# Mutating a minibinder against a bacterial DarT domain-containing protein

The target is a bacterial DarT domain-containing protein.

Target sequence: MNREDVTELHFITAIDNVPSILDHGILSNRRATQLAHTSVAMEEVQDRRREKRIPGAGLLHEYANLYFDAHNPMLSRRRDRNDTICVLRIDHAVLDEPGVIVADRNAASDYVRFYTASAGIDALDRDLVFARFWTNADDPYEAMRRKSIKCAEVLVPNSVSSDLIIGAYVANQRALEVFEALGTRLPVVINSAMFF

Starting binder: MEEAIEALEEILEEVIQAEGMPNEEVWEMAEDRVLRAAIEGRLTSKIMSEVLNEVYFGVKNYEDLVDFLRRYIRRLQ

Folding the sequences together gives this model.
Amino acid sequence: MNREDVTELHFITAIDNVPSILDHGILSNRRATQLAHTSVAMEEVQDRRREKRIPGAGLLHEYANLYFDAHNPMLSRRRDRNDTICVLRIDHAVLDEPGVIVADRNAASDYVRFYTASAGIDALDRDLVFARFWTNADDPYEAMRRKSIKCAEVLVPNSVSSDLIIGAYVANQRALEVFEALGTRLPVVINSAMFF
Amino acid sequence: MEEAIEALEEILEEVIQAEGMPNEEVWEMAEDRVLRAAIEGRLTSKIMSEVLNEVYFGVKNYEDLVDFLRRYIRRLQ
């Protein structure tokens, strides 16, 4: 895949989180958990990502994670909440920040490979990363592989600056109303095709 | 075809037993069982793909999934 194929990156979140994200940036899982501590005892926590180590770097949970394409299995699992979720649009300039790592599929997968930003973009297949469908496979193992590649990630040490958040997508008119009620200046548009 | 119907009926029963679980967990379970049945040779790639397509892109809630599976199985008979 070429660097120019990456026009933006995506972060999936509840609309209610947007004000905090604009104040603090998109935090690593570790830092986000620390910020939300008042409810943590109930949401603790079988996050396999806490134990995953990136070779030559730190623990996976010390990174903020972005997707190349939010039209993916993680957004699909939340389609019953389309009225209250959004996709934040992240400036692709984040790829140029020091210590950024690319995972060639779901970073928690046993089969993931981690790369520097430029090497990872070179290694990715544009047609698989940005595919609209991952279910049309010749066998179940290829279906699993294509699903995992849809979850390819950009891993940013500690946080993504709120200055890099350039807009938001929402699924429908109801979500647009919920988002606009926040009163933020962040540009928001309906992109029903991205959602499920 | 009779093997595929049996596999899908088993999956439907597991989905029925999962009533009350969060939708995310039901989707994950259904996906896992469809993939396992296909790995075991009980489902063709066509049936696997059609059912997975509904699990990811078609059904909106628990009741839709149950209704889809019932209709799909009936269509195979």

Every structure and outcome here is a computed prediction, not a measurement.

## Round 1: tyrosine 56 to leucine, lysine 60 to tryptophan

Binder Tyr56 rests against target Trp134 and Thr135, and its backbone hydrogen-bonds to Ser76. Binder Lys60 hydrogen-bonds to the backbone of target Phe196. In the prediction, these mutations appear to impair binding severely. The variant cannot be placed reliably on the target, so contacts offer no explanation. The starting binder remains the working design.

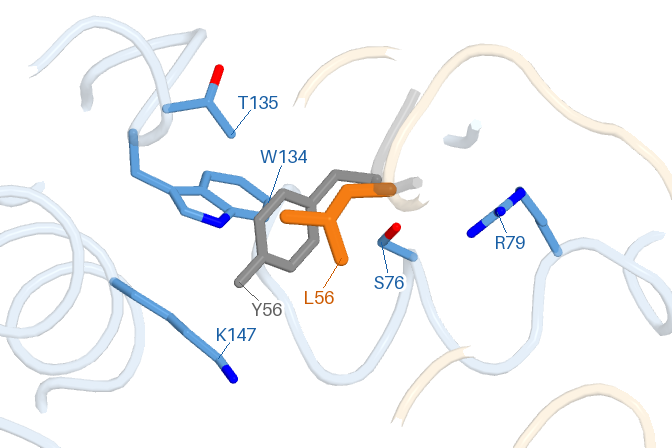
Tyrosine 56 to leucine, with the old side chain gray, the new one orange and target residues, including Ser76, Trp134 and Thr135, blue. Throughout, dashed lines are the polar contacts of just the one model drawn; the description keeps to bonds found in a majority of the models.

## Round 2: tyrosine 56 to asparagine, phenylalanine 57 to tyrosine

Binder Tyr56 touches target Ser76, Trp134 and Thr135, while binder Phe57 lies against target Phe133, Trp134, Thr135 and Phe196. This pair is predicted as probably tighter than the working design, and both mutations are carried forward.

The old contacts survive. Asn56 adds hydrogen bonds to target Arg77 and, through its backbone, Arg79. Tyr57 adds them to target Thr135 and the backbones of Trp134 and Thr135. Gaining polar contacts without sacrificing packing likely helps, though neither mutation can be credited alone.

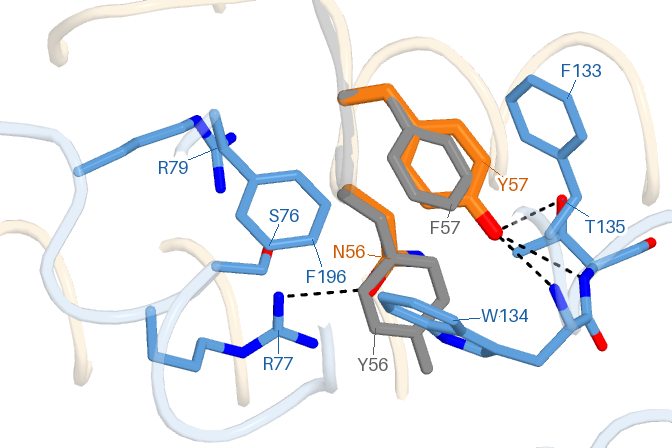
Tyrosine 56 to asparagine and phenylalanine 57 to tyrosine, with target Arg77, Trp134 and Thr135.

## Round 3: glutamate 28 to leucine, tyrosine 57 to glutamine

Binder Glu28 forms salt bridges with target Arg77 and Lys147, and binder Tyr57 holds target Phe196 and the Phe133–Thr135 loop. Incorporating these mutations is expected to reduce affinity sharply, and they are dropped. No dependable binding arrangement emerges, plausibly because a complementary charge and an aromatic ring disappear together.

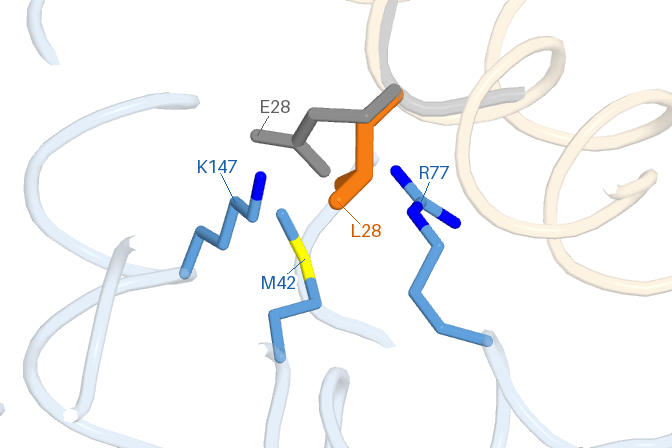
Glutamate 28 to leucine, overlaid on the earlier pose, with target Arg77 and Lys147.

## Round 4: leucine 52 to isoleucine, tyrosine 57 to histidine

Binder Leu52 touches target Thr135, in the loop engaged by binder Tyr57. With these mutations, the binder is predicted to bind far less strongly, so neither is kept. Ile52 retains its contact, but His57 reaches only target Phe133 and Phe196. The shorter histidine probably cannot reproduce tyrosine's hydrogen bonds.

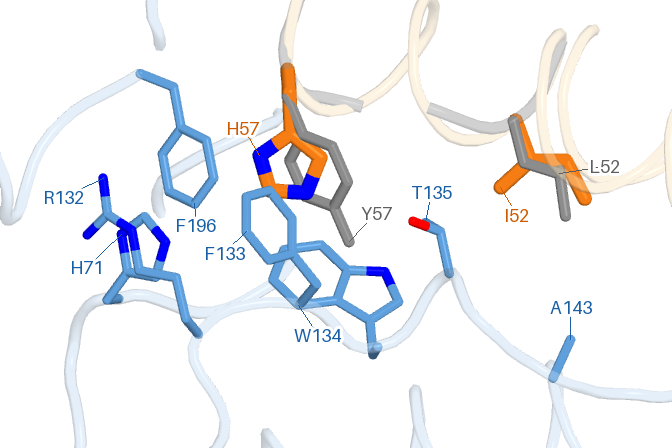
Leucine 52 to isoleucine and tyrosine 57 to histidine, with target Phe133, Thr135 and Phe196.

## Round 5: glutamate 28 to aspartate, isoleucine 39 to methionine

Binder Glu28 pairs with target Arg77 and Lys147, and binder Ile39 sits against target Pro140 and Tyr141. For this variant, the modelled interface binds better, and it becomes the working design.

Asp28 keeps only the Arg77 salt bridge, while Met39 retains isoleucine's contacts and adds target Met144. The longer, flexible methionine may cover this nonpolar patch more fully, although the aspartate could also contribute.

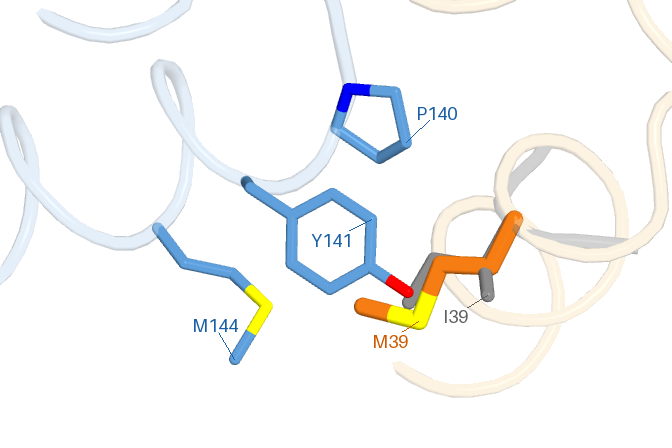
Isoleucine 39 to methionine, with target Pro140, Tyr141 and Met144.

## Round 6: asparagine 23 to phenylalanine, glutamate 24 to glycine

Binder Asn23 hydrogen-bonds to target Asp80; binder Glu24 touches target Arg77 and forms a salt bridge with Arg81. The mutations appear to impair predicted binding greatly and are discarded. Phe23 leans on target Arg79, while Gly24 only grazes target Arg77 and Asp80. The new packing probably cannot repay the lost polar contacts, and glycine may also loosen the helix.

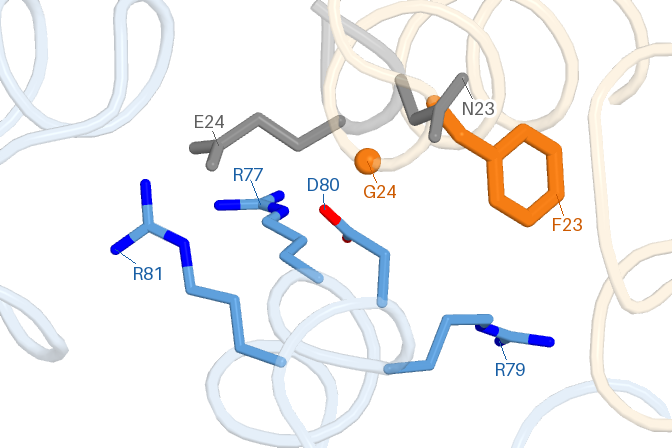
Asparagine 23 to phenylalanine and glutamate 24 to glycine, with target Arg79, Asp80 and Arg81.

## Round 7: proline 22 to glutamate, methionine 48 to tryptophan

Binder Pro22, in a loop, makes no lasting contact, while binder Met48 touches target Asp139 and Pro140. This pair is computed as probably looser than the working design, which stands. Glu22 stays unengaged and Trp48 adds target Ala143, but binder Ser49 and Asn56 lose contacts with target Thr135. The bulky ring may displace its neighbours.

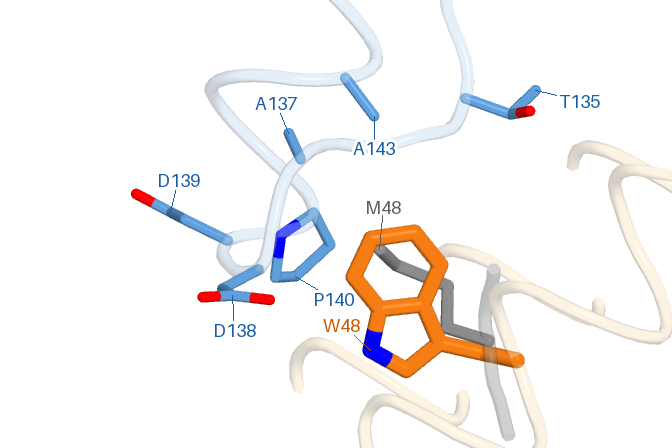
Methionine 48 to tryptophan, with target Asp139, Pro140 and Ala143.

## Round 8: asparagine 23 to phenylalanine, serine 49 to glutamine

Binder Asn23 hydrogen-bonds to target Asp80, and binder Ser49 to the backbone of target Thr135. Incorporating these mutations is expected to reduce affinity greatly, so both are dropped. Phe23 meets target Arg79 and Asp80, which binder Trp27 loses, suggesting that the rings compete. Gln49 shifts to target Asn136 and the Ala137 backbone, perhaps being too long for serine's bond.

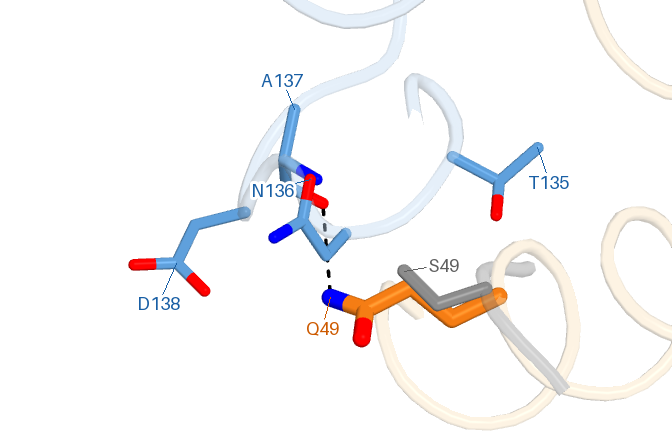
Serine 49 to glutamine, with target Thr135, Asn136 and Ala137.

## Round 9: glutamate 24 to glutamine, asparagine 56 to serine

Binder Glu24 engages target Arg77 and Arg81; the binder's Asn56 side chain meets target Arg77, Trp134 and Thr135. So mutated, the binder is predicted to bind less strongly, and the working design stays. Gln24 trades its salt bridge for hydrogen bonds to target Glu44 and Arg81, and Ser56 keeps only its backbone bonds. Lost charge and shorter reach may both matter.

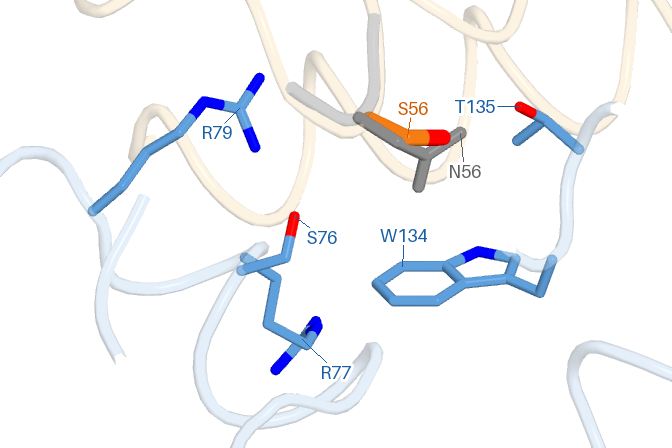
Asparagine 56 to serine, with target Arg77, Trp134 and Thr135.

## Round 10: tryptophan 27 to valine, asparagine 53 to histidine

Binder Trp27 spans target Arg77, Arg79 and Asp80, and binder Asn53 hydrogen-bonds to target Thr135. This variant's modelled interface binds much worse, and it is set aside. Val27 reaches only Arg77, His53 moves to target Phe133, and binder Tyr57 loses its Thr135 hydrogen bonds. Both the missing flat ring, well suited to arginines, and the lost bonds are plausible causes.

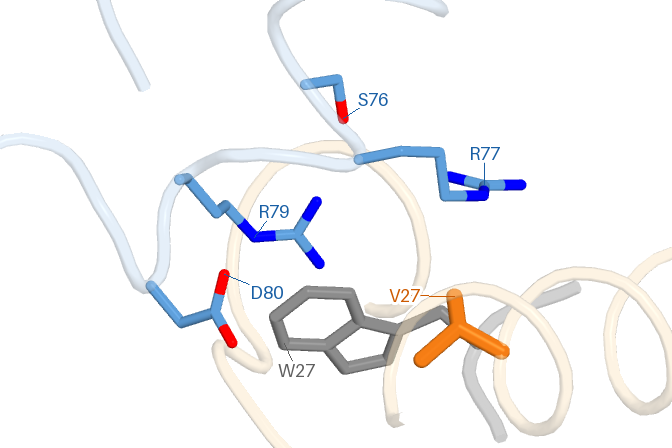
Tryptophan 27 to valine, with target Arg77, Arg79 and Asp80.

## Round 11: leucine 52 to tyrosine, valine 55 to isoleucine

Binder Leu52 touches target Thr135, and the binder's Val55 backbone hydrogen-bonds to target Arg79. The mutations appear to impair computed binding severely and are not kept. Both contacts persist and Tyr52 adds target Ala143, but binder Ser49 and Tyr57 release the Thr135 backbone. Extra bulk may push that loop away.

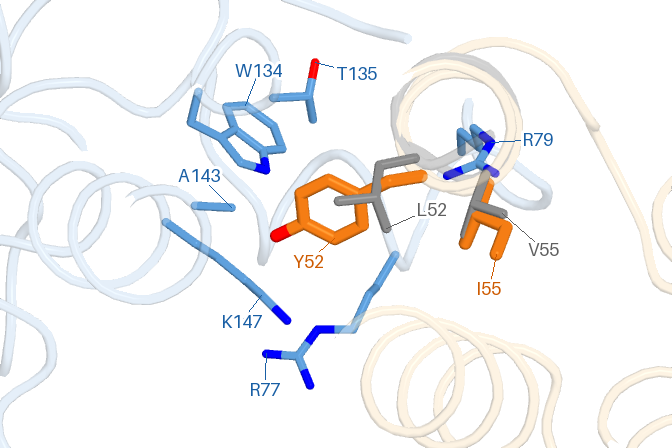
Leucine 52 to tyrosine and valine 55 to isoleucine, with target Arg79, Thr135 and Ala143.

## Round 12: valine 55 to aspartate, asparagine 56 to phenylalanine

Both binder residues bond through their backbones to target Arg79, and Asn56 also engages target Ser76, Arg77, Trp134 and Thr135. This pair is predicted as probably far looser than the working design, which stands. Asp55 disengages, Phe56 keeps only the Arg79 bond, and binder Glu24 approaches the like-charged target Asp80. Together these suggest an unfavorable shift of the binder.

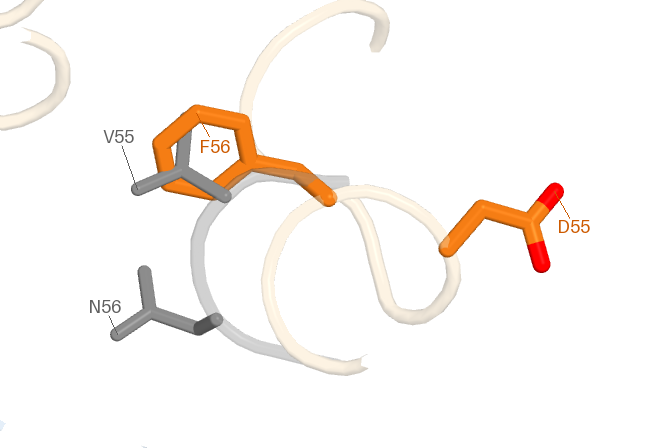
Valine 55 to aspartate and asparagine 56 to phenylalanine, with the old binder overlaid on the new pose.

## Round 13: aspartate 28 to tryptophan, leucine 52 to serine

Binder Asp28 forms a salt bridge with target Arg77, and binder Leu52 touches target Thr135. Incorporating these mutations is expected to reduce affinity steeply, so neither stays. Ser52 still meets Thr135, but Trp28 merely rests against Arg77, which also loses its bonds to binder Glu31 and Asn56. Depriving this arginine of polar partners is probably costly.

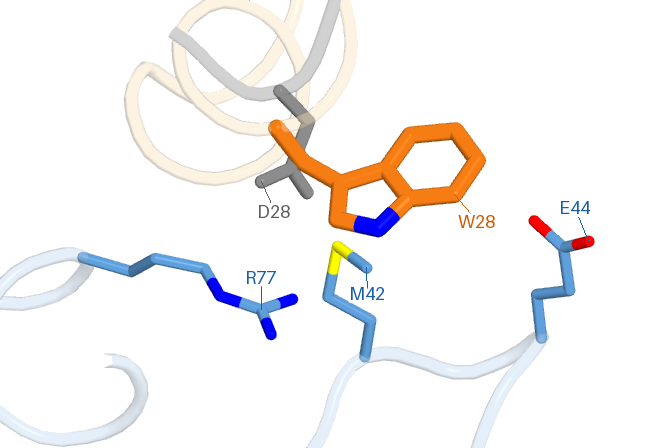
Aspartate 28 to tryptophan, with target Met42, Glu44 and Arg77.

## Round 14: glutamate 24 to valine, leucine 52 to valine

Binder Glu24 engages target Arg77 and Arg81, while binder Leu52 touches target Thr135. With both valines, the binder is predicted to bind much less strongly, and they are discarded. Their packing survives, but the Arg81 salt bridge goes, as do bonds from binder Ser49 and Tyr57 to the Thr135 backbone. These losses, and valine's poor fit in helices, may explain the result.

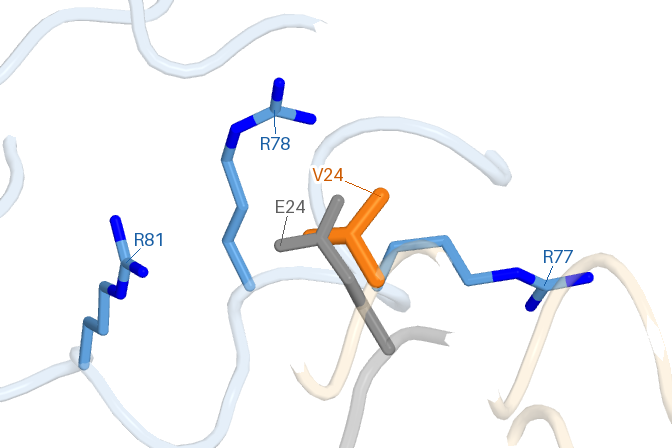
Glutamate 24 to valine, with target Arg77, Arg78 and Arg81.

## Round 15: methionine 39 to arginine, tyrosine 57 to histidine

Binder Met39 covers target Pro140, Tyr141 and Met144, and binder Tyr57 holds target Phe133–Thr135 and Phe196. This variant's modelled interface binds far worse, and it is dropped. Arg39 loses Met144, while His57 touches the aromatic residues without hydrogen bonding. As in round 4, tyrosine's hydroxyl seems important, though neither round isolates it.

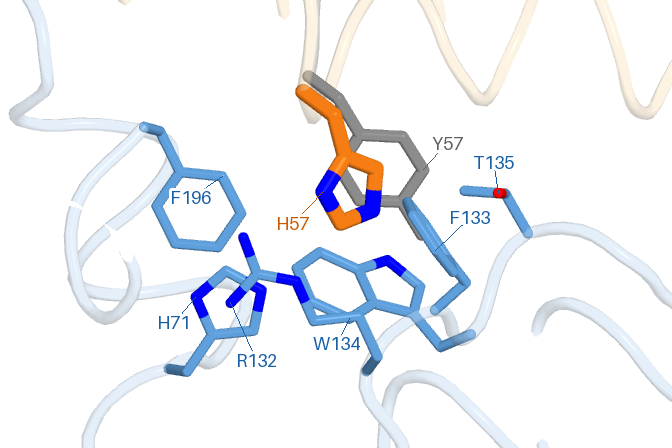
Tyrosine 57 to histidine, with target Phe133, Trp134, Thr135 and Phe196.

## Round 16: alanine 38 to isoleucine, methionine 39 to isoleucine

Binder Ala38 touches target Pro140, and binder Met39 covers target Pro140, Tyr141 and Met144. The mutations appear to impair predicted binding and are not kept. Ile38 gains no new partner, and Ile39 loses Met144. This fits a benefit from methionine's reach, although crowding at binder position 38 is also possible.

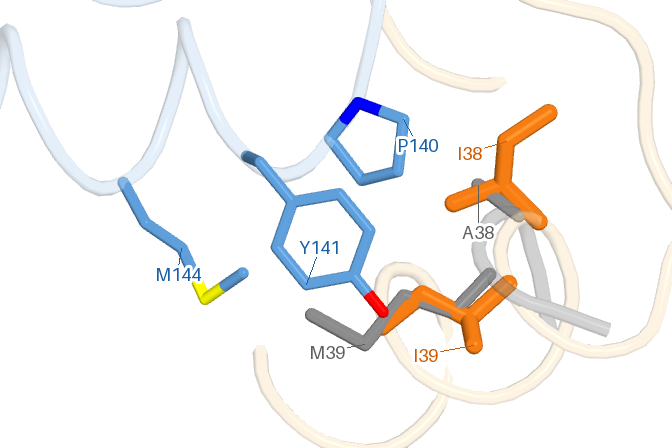
Alanine 38 to isoleucine and methionine 39 to isoleucine, with target Pro140, Tyr141 and Met144.

## What this target wants from a binder

The best predicted design comes from round 5 and combines glutamate 28 to aspartate, isoleucine 39 to methionine, tyrosine 56 to asparagine and phenylalanine 57 to tyrosine.

Final binder: MEEAIEALEEILEEVIQAEGMPNEEVWDMAEDRVLRAAMEGRLTSKIMSEVLNEVNYGVKNYEDLVDFLRRYIRRLQ

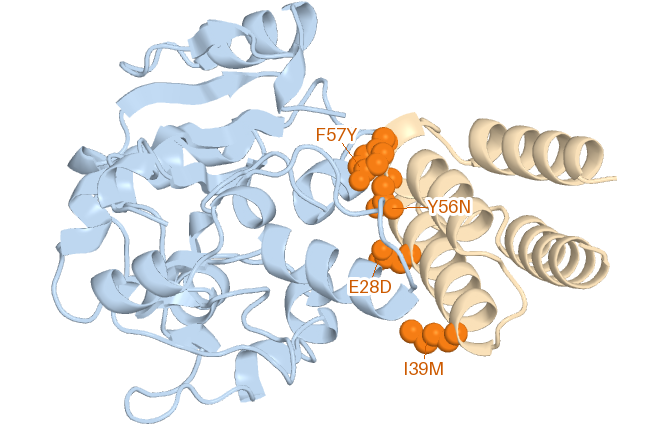
The final complex, with the target pale blue, the binder pale orange and the mutated side chains as orange spheres.

Because the mutations come in pairs, preferences at single positions are inferences. At the target's Phe133–Thr135 loop, the predictions favor a hydrogen-bonding aromatic, tyrosine, at binder position 57, supported by the compact polar Ser49, Asn53 and Asn56 and by Leu52. Every variant replacing that leucine fares far worse, even though its contact survives.

Facing the target's arginine-rich Arg77–Arg81 stretch, they favor acids at binder positions 24 and 28, asparagine at 23 and tryptophan's broad ring at 27. Over target Pro140, Tyr141 and Met144, they favor a long, flexible nonpolar side chain, methionine, at binder position 39.

The predictions argue against removing those acids, shrinking binder residues 27 or 57, or adding bulk at 23, 48 or 52, where new packing comes with lost hydrogen bonds.